Mutations in a nanobody modelled against a BLUF domain-containing protein

The target is a BLUF domain-containing protein from Pseudomonadota.

Target sequence: MQDSKPLHRLIYTSRANNPIDTATILTQARRNNAELGITGGLALLDGTFIQYLEGSEGAVNDIFSRICRDPRHRDVRVLEQRAVSQRMFGDWSMTFLAWTDRTKLIFRSFSPGLGLDLYETDPMTAAPLFRAWAATEDWKPLAP

Starting nanobody, numbered sequentially along the chain: EVQLVESGGGLVQAGGSLRLSCVASGITLDDFFMAWYRQPPGNERDWVATILEDLIFYADSVKGRFTVSRDNAKNTLYLQMNSLEPEDTATYYCWDFLYDIWGQGTLVTVSS

All structures and binding effects described here are computed predictions, not measurements.

(1) The first candidate adds Phe33→Tyr + Trp95→His to the starting nanobody, which serves as the working design. Phe33, in CDR1, rests against target Leu105, and Trp95, in CDR3, covers target Arg108, Ser109 and Pro112. When the pair is introduced, predicted binding declines. Tyr33 makes no lasting contact, and His95 keeps only Pro112. The smaller ring at 95 probably cannot span the same surface, though either mutation may contribute.

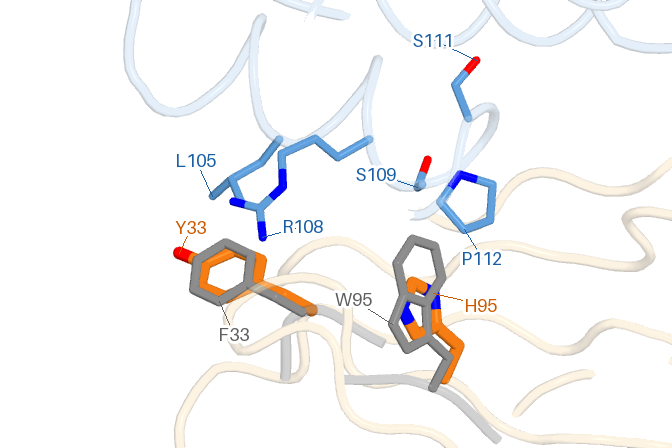
Trp95→His and Phe33→Tyr near target Leu105, Arg108, Ser109 and Pro112, with old side chains in gray, new ones in orange and target residues in blue. Throughout, dashed lines are the polar contacts of just the one model drawn; the discussion ignores those that don't recur across predictions.

(2) Next comes Leu52→Gly + Phe97→Leu. Leu52, in CDR2, contacts Arg102 and Ile106 on a target helix. Phe97, in CDR3, lies against Leu105, Arg108 and Ser109 of that helix and hydrogen-bonds to Arg108 through its own backbone. Per the model, the pair probably lowers affinity sharply. No reliable binding arrangement emerges, plausibly because both mutations remove nonpolar surface facing the helix.

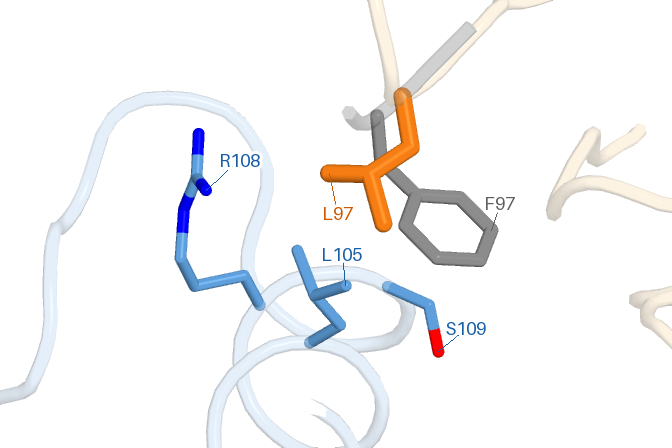
Phe97→Leu beside target Leu105, Arg108 and Ser109.

(3) This candidate carries Phe57→Trp + Leu98→Met. Phe57, in CDR2, sits against a second helical stretch of the target, at Arg131, Ala132 and Ala135, while Leu98, in CDR3, touches target Leu105. The variant is predicted to bind much worse. Its position on the target is uncertain. Tryptophan may be too bulky against the alanines, or flexible methionine may fit Leu105 less well.

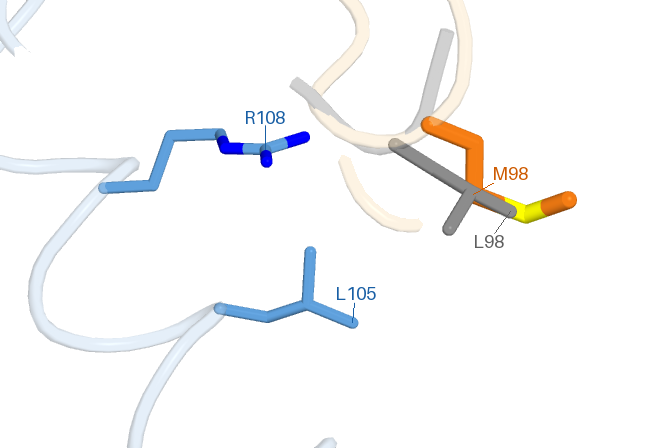
Leu98→Met near target Leu105 and Arg108, with the variant superimposed on the earlier pose.

(4) Phe57→Trp + Leu98→Trp alters the same contacts, with target Arg131, Ala132 and Ala135 and with Leu105, respectively. Carrying both tryptophans, the binder is severely impaired in predicted binding relative to the working design. Again it finds no dependable placement. The shared Trp57 is a suspect, but both candidates also give up Leu98.

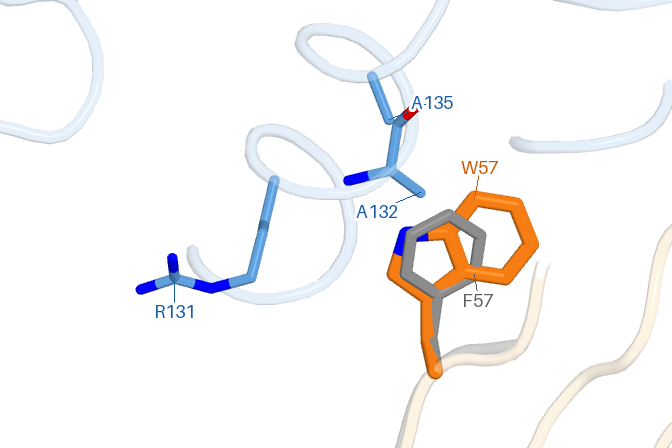
Phe57→Trp beside target Arg131, Ala132 and Ala135, with the variant overlaid on the earlier pose.

(5) Phe33→Ile + Leu52→Phe replaces one residue touching target Leu105 and another touching Arg102 and Ile106. For this variant, binding probably deteriorates. Ile33 reaches Leu105 and Ser109, and Phe52 meets Leu105, Ile106 and Ser109. Binder Asp46 gains contact with target Met124, and binder Thr50 and Phe57 with Phe110. However, framework Tyr37 loses its hydrogen bond to the target's Ser109 backbone, Trp95 leaves Arg108, and Leu98 leaves Leu105. The binder seems to shift, giving up more than it gains.

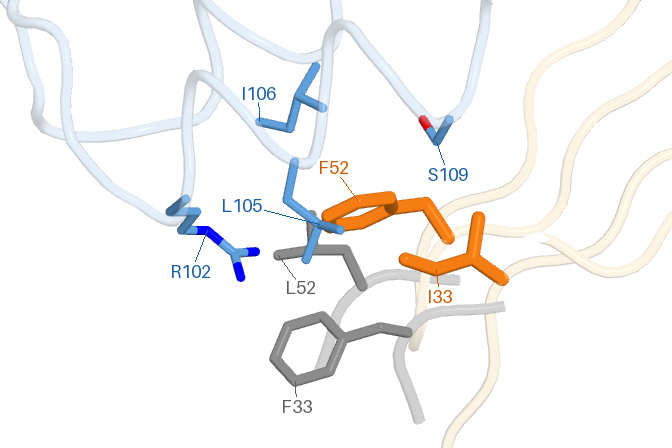
Leu52→Phe and Phe33→Ile beside target Arg102, Leu105, Ile106 and Ser109.

(6) Leu29→Ile + Ile56→Thr changes a CDR1 residue and a CDR2 residue, neither in sustained contact with the target. With these mutations, modelled binding gets much worse. The binder cannot be placed with confidence. Contacts do not explain the loss, although an effect on loop shape is possible.

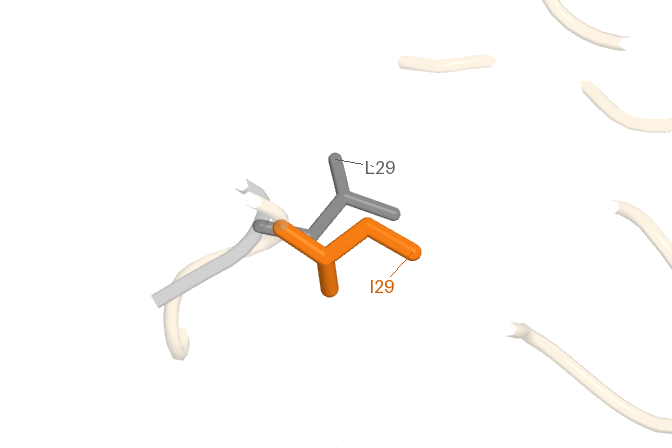
Leu29→Ile, with the variant superimposed on the earlier pose and no target residue near enough to draw.

(7) Phe33→His + Leu52→Phe revisits the residues touching target Leu105 and target Arg102 and Ile106. When the pair is introduced, predicted binding improves, and this becomes the working design. His33 only grazes Leu105, while Phe52 keeps Arg102 and Ile106 and adds Leu105. The larger ring probably covers more of this largely nonpolar patch. Candidate 5 differs only at position 33, so histidine suits that site better than isoleucine when Phe52 is present.

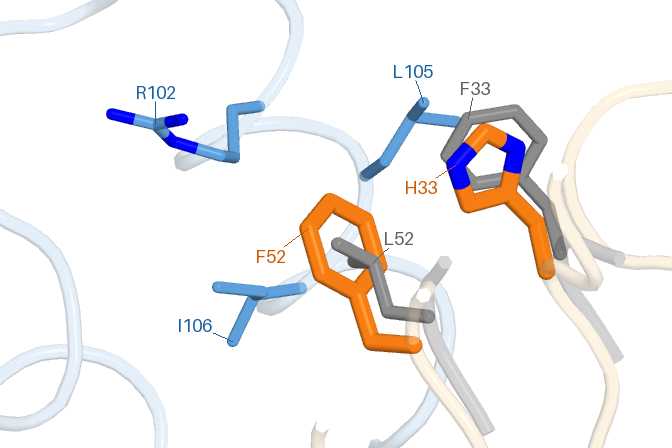
Leu52→Phe and Phe33→His beside target Arg102, Leu105 and Ile106.

(8) In Thr50→Trp + Leu98→Asp, the original CDR2 threonine lightly brushes target Ser109 and Phe110, and the leucine contacts Leu105. Per the model, affinity probably falls steeply. No convincing complex forms. Tryptophan may crowd the space at 50, and aspartate would put a charge against nonpolar Leu105.

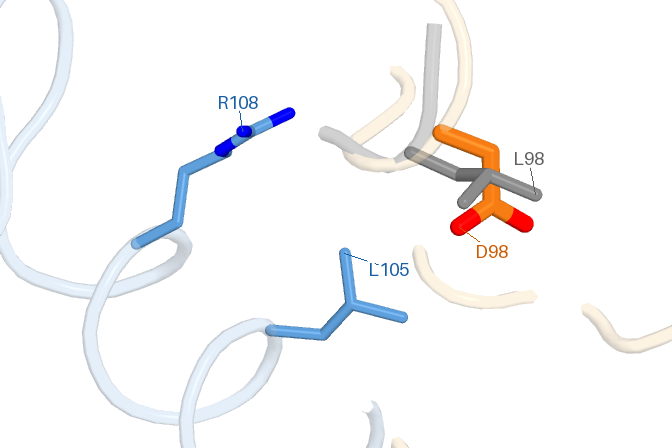
Leu98→Asp near target Leu105 and Arg108, with the variant overlaid on the earlier pose.

(9) Phe52→Arg + Leu98→Phe replaces the ring lying over target Arg102, Leu105 and Ile106, along with the leucine next to Leu105. The variant probably binds far worse. Its placement is unresolved. Arg52 would bring positive charge to a nonpolar patch bordered by Arg102, and Phe98 may be the wrong shape for its site.

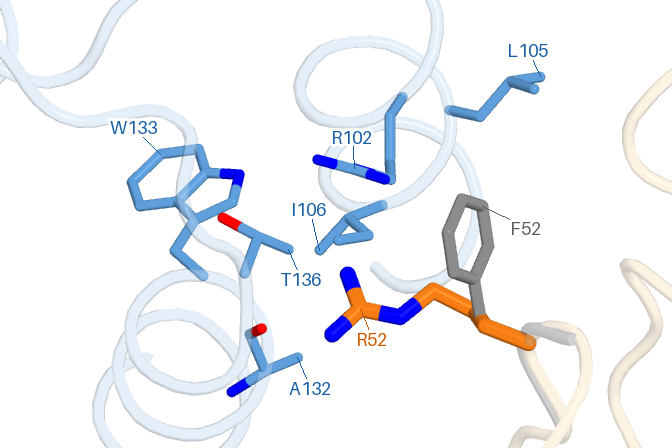
Phe52→Arg near target Arg102, Leu105, Ile106 and Trp133, with the variant superimposed on the earlier pose.

(10) Thr50→Asp + Leu98→Asn alters the marginal contact with target Ser109 and Phe110 and the contact with Leu105. Carrying these mutations, the binder is greatly impaired in computed binding. The model settles on no trustworthy arrangement. Both new side chains are strongly polar, and shedding their water beside Phe110 and Leu105 is probably costly.

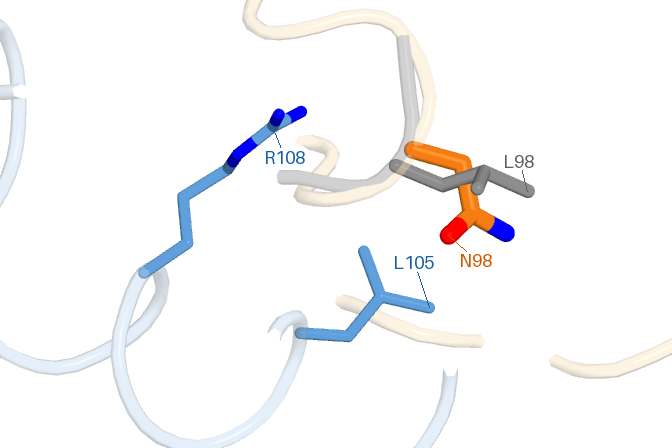
Leu98→Asn near target Leu105 and Arg108, with the variant overlaid on the earlier pose.

(11) Thr50→Lys + Phe52→Ile changes two CDR2 residues, one skimming target Ser109 and Phe110, the other covering Arg102, Leu105 and Ile106. For this variant, binding probably deteriorates severely. No binding position is well supported. Lysine may bury an unpaired charge, while isoleucine, branched close to the backbone, may lack the ring's reach.

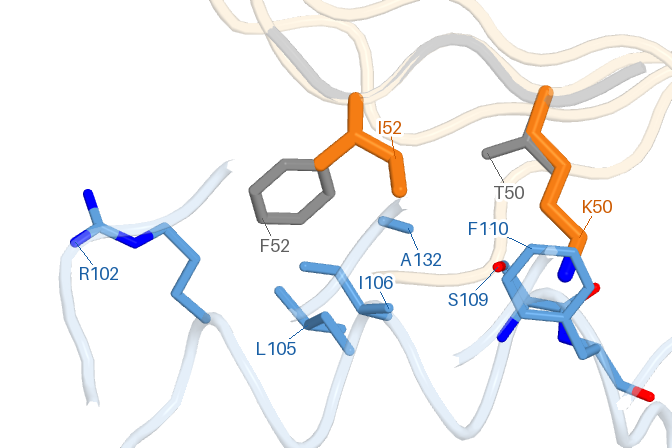
Phe52→Ile and Thr50→Lys near target Leu105, Ile106, Ser109 and Phe110, with the variant superimposed on the earlier pose.

(12) Phe52→Ala + Phe97→Tyr follows. Phe52 spans target Arg102, Leu105 and Ile106, while Phe97 now contacts Leu105 and Ser109 and retains its backbone hydrogen bond to Arg108. Here, predicted binding gets much worse. Tyr97 preserves those interactions, but Ala52 makes only faint contact with Ile106. Lost coverage at 52 is the likelier cause, though a cost from the tyrosine hydroxyl is not excluded.

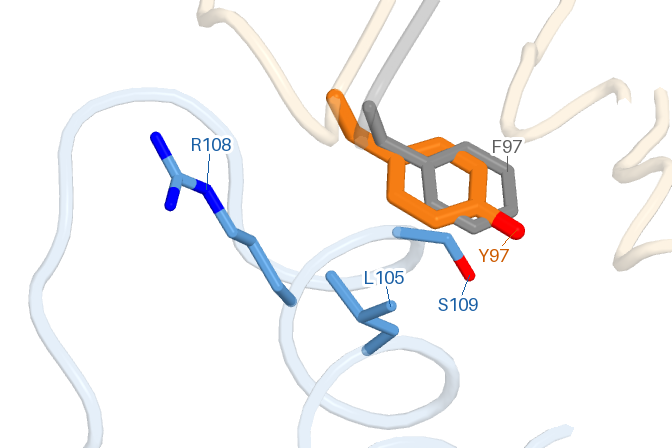
Phe97→Tyr beside target Leu105, Arg108 and Ser109.

(13) Phe52→Tyr + Leu98→Asp adds a hydroxyl to the ring over target Arg102, Leu105 and Ile106, and replaces the leucine touching Leu105. When both enter the working design, predicted binding declines sharply. The binder has no clear placement. Asp98 also appears in candidate 8, so its charge may be responsible, and tolerance for Tyr52 remains unknown.

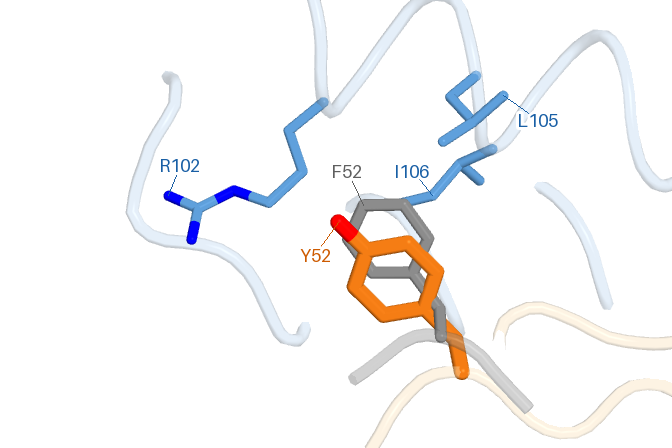
Phe52→Tyr beside target Arg102, Leu105 and Ile106.

(14) Phe32→Trp + Ile56→Thr alters CDR1 and CDR2 residues that make no persistent contact with the target. Per the model, the pair probably boosts affinity, and it is carried into the working design. Neither new residue holds a contact, so any benefit is presumably indirect, perhaps through loop shape. Thr56 is evidently acceptable here, which casts suspicion on Ile29 in candidate 6, although the backgrounds differ.

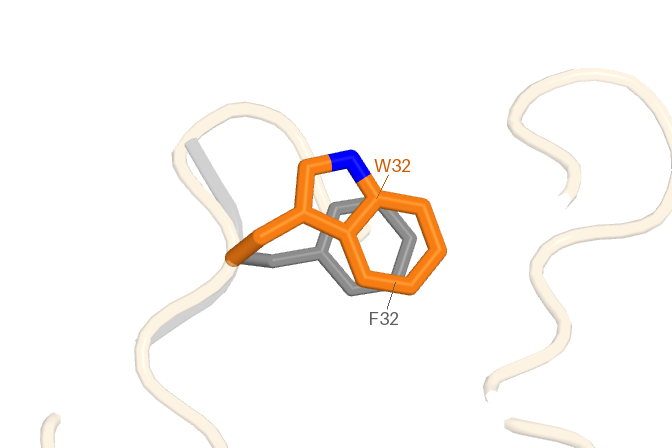
Phe32→Trp, with no target residue near enough to draw.

(15) In Phe57→Lys + Asp100→Lys, the original phenylalanine lies against target Arg131, Ala132 and Ala135, and the CDR3 aspartate forms a salt bridge with Arg108. The variant is predicted to bind far worse. It moves to another site, where Lys57 hydrogen-bonds to the backbone of target Cys68, Asp70 and His73 and contacts Arg69, Asp70 and Pro71. Lys100 hydrogen-bonds to target Asn32 and pairs with Glu35. At the original site, both lysines would face arginines, and repulsion probably disfavors that arrangement.

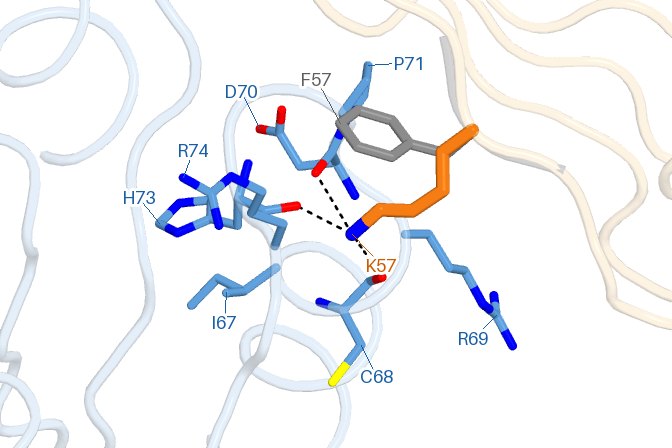
Phe57→Lys near target Cys68, Arg69, Asp70, Pro71 and His73, with the previous binder superimposed on the new pose.

The best design overall is candidate 14, carrying Phe32→Trp + Phe33→His + Leu52→Phe + Ile56→Thr. It is predicted to bind far better than the starting nanobody, with moderate confidence in the modelled interface.

Final sequence: EVQLVESGGGLVQAGGSLRLSCVASGITLDDWHMAWYRQPPGNERDWVATIFEDLTFYADSVKGRFTVSRDNAKNTLYLQMNSLEPEDTATYYCWDFLYDIWGQGTLVTVSS

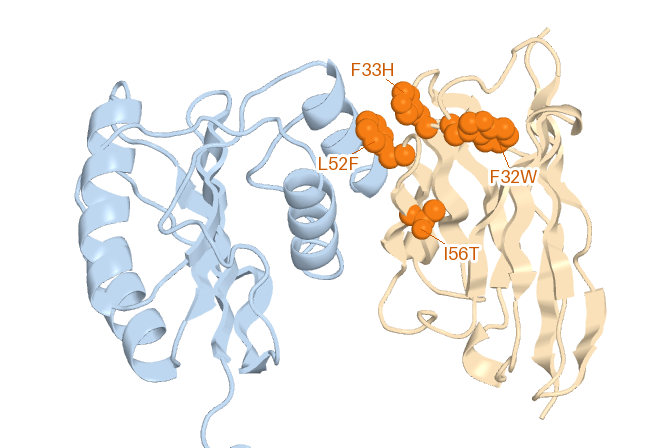
The final complex, with the target in pale blue, the binder in pale orange and side chains that differ from the start as orange spheres.

The predictions favor nonpolar coverage of the target helix around Leu105. Binder Phe52, Phe97 and Leu98 converge there alongside His33, and Trp95 extends the coverage to Pro112. Phe57 and Leu55 cover the second helical stretch. The framework also contributes: Trp47 meets target Phe110, Thr125 and Pro128, Tyr37 and Trp102 flank Pro112, and Tyr37 hydrogen-bonds to the Ser109 backbone.

Acidic binder residues suit the surrounding arginines. Glu53, Asp60 and Asp100 pair with target Arg102, Arg82 and Arg108, respectively, whereas binder Lys63 sits near the like-charged Arg131.

Because every candidate changes two residues, preferences at single positions remain largely inferred. The predictions favor phenylalanine at 52 paired with histidine at 33, along with Trp32 and Thr56 together, and keeping Phe57, Trp95, Phe97 and Leu98. They argue against shrinking the aromatic contacts, placing bulk or charge at 50, putting polar groups at 98, and presenting positive charge to the target's arginines.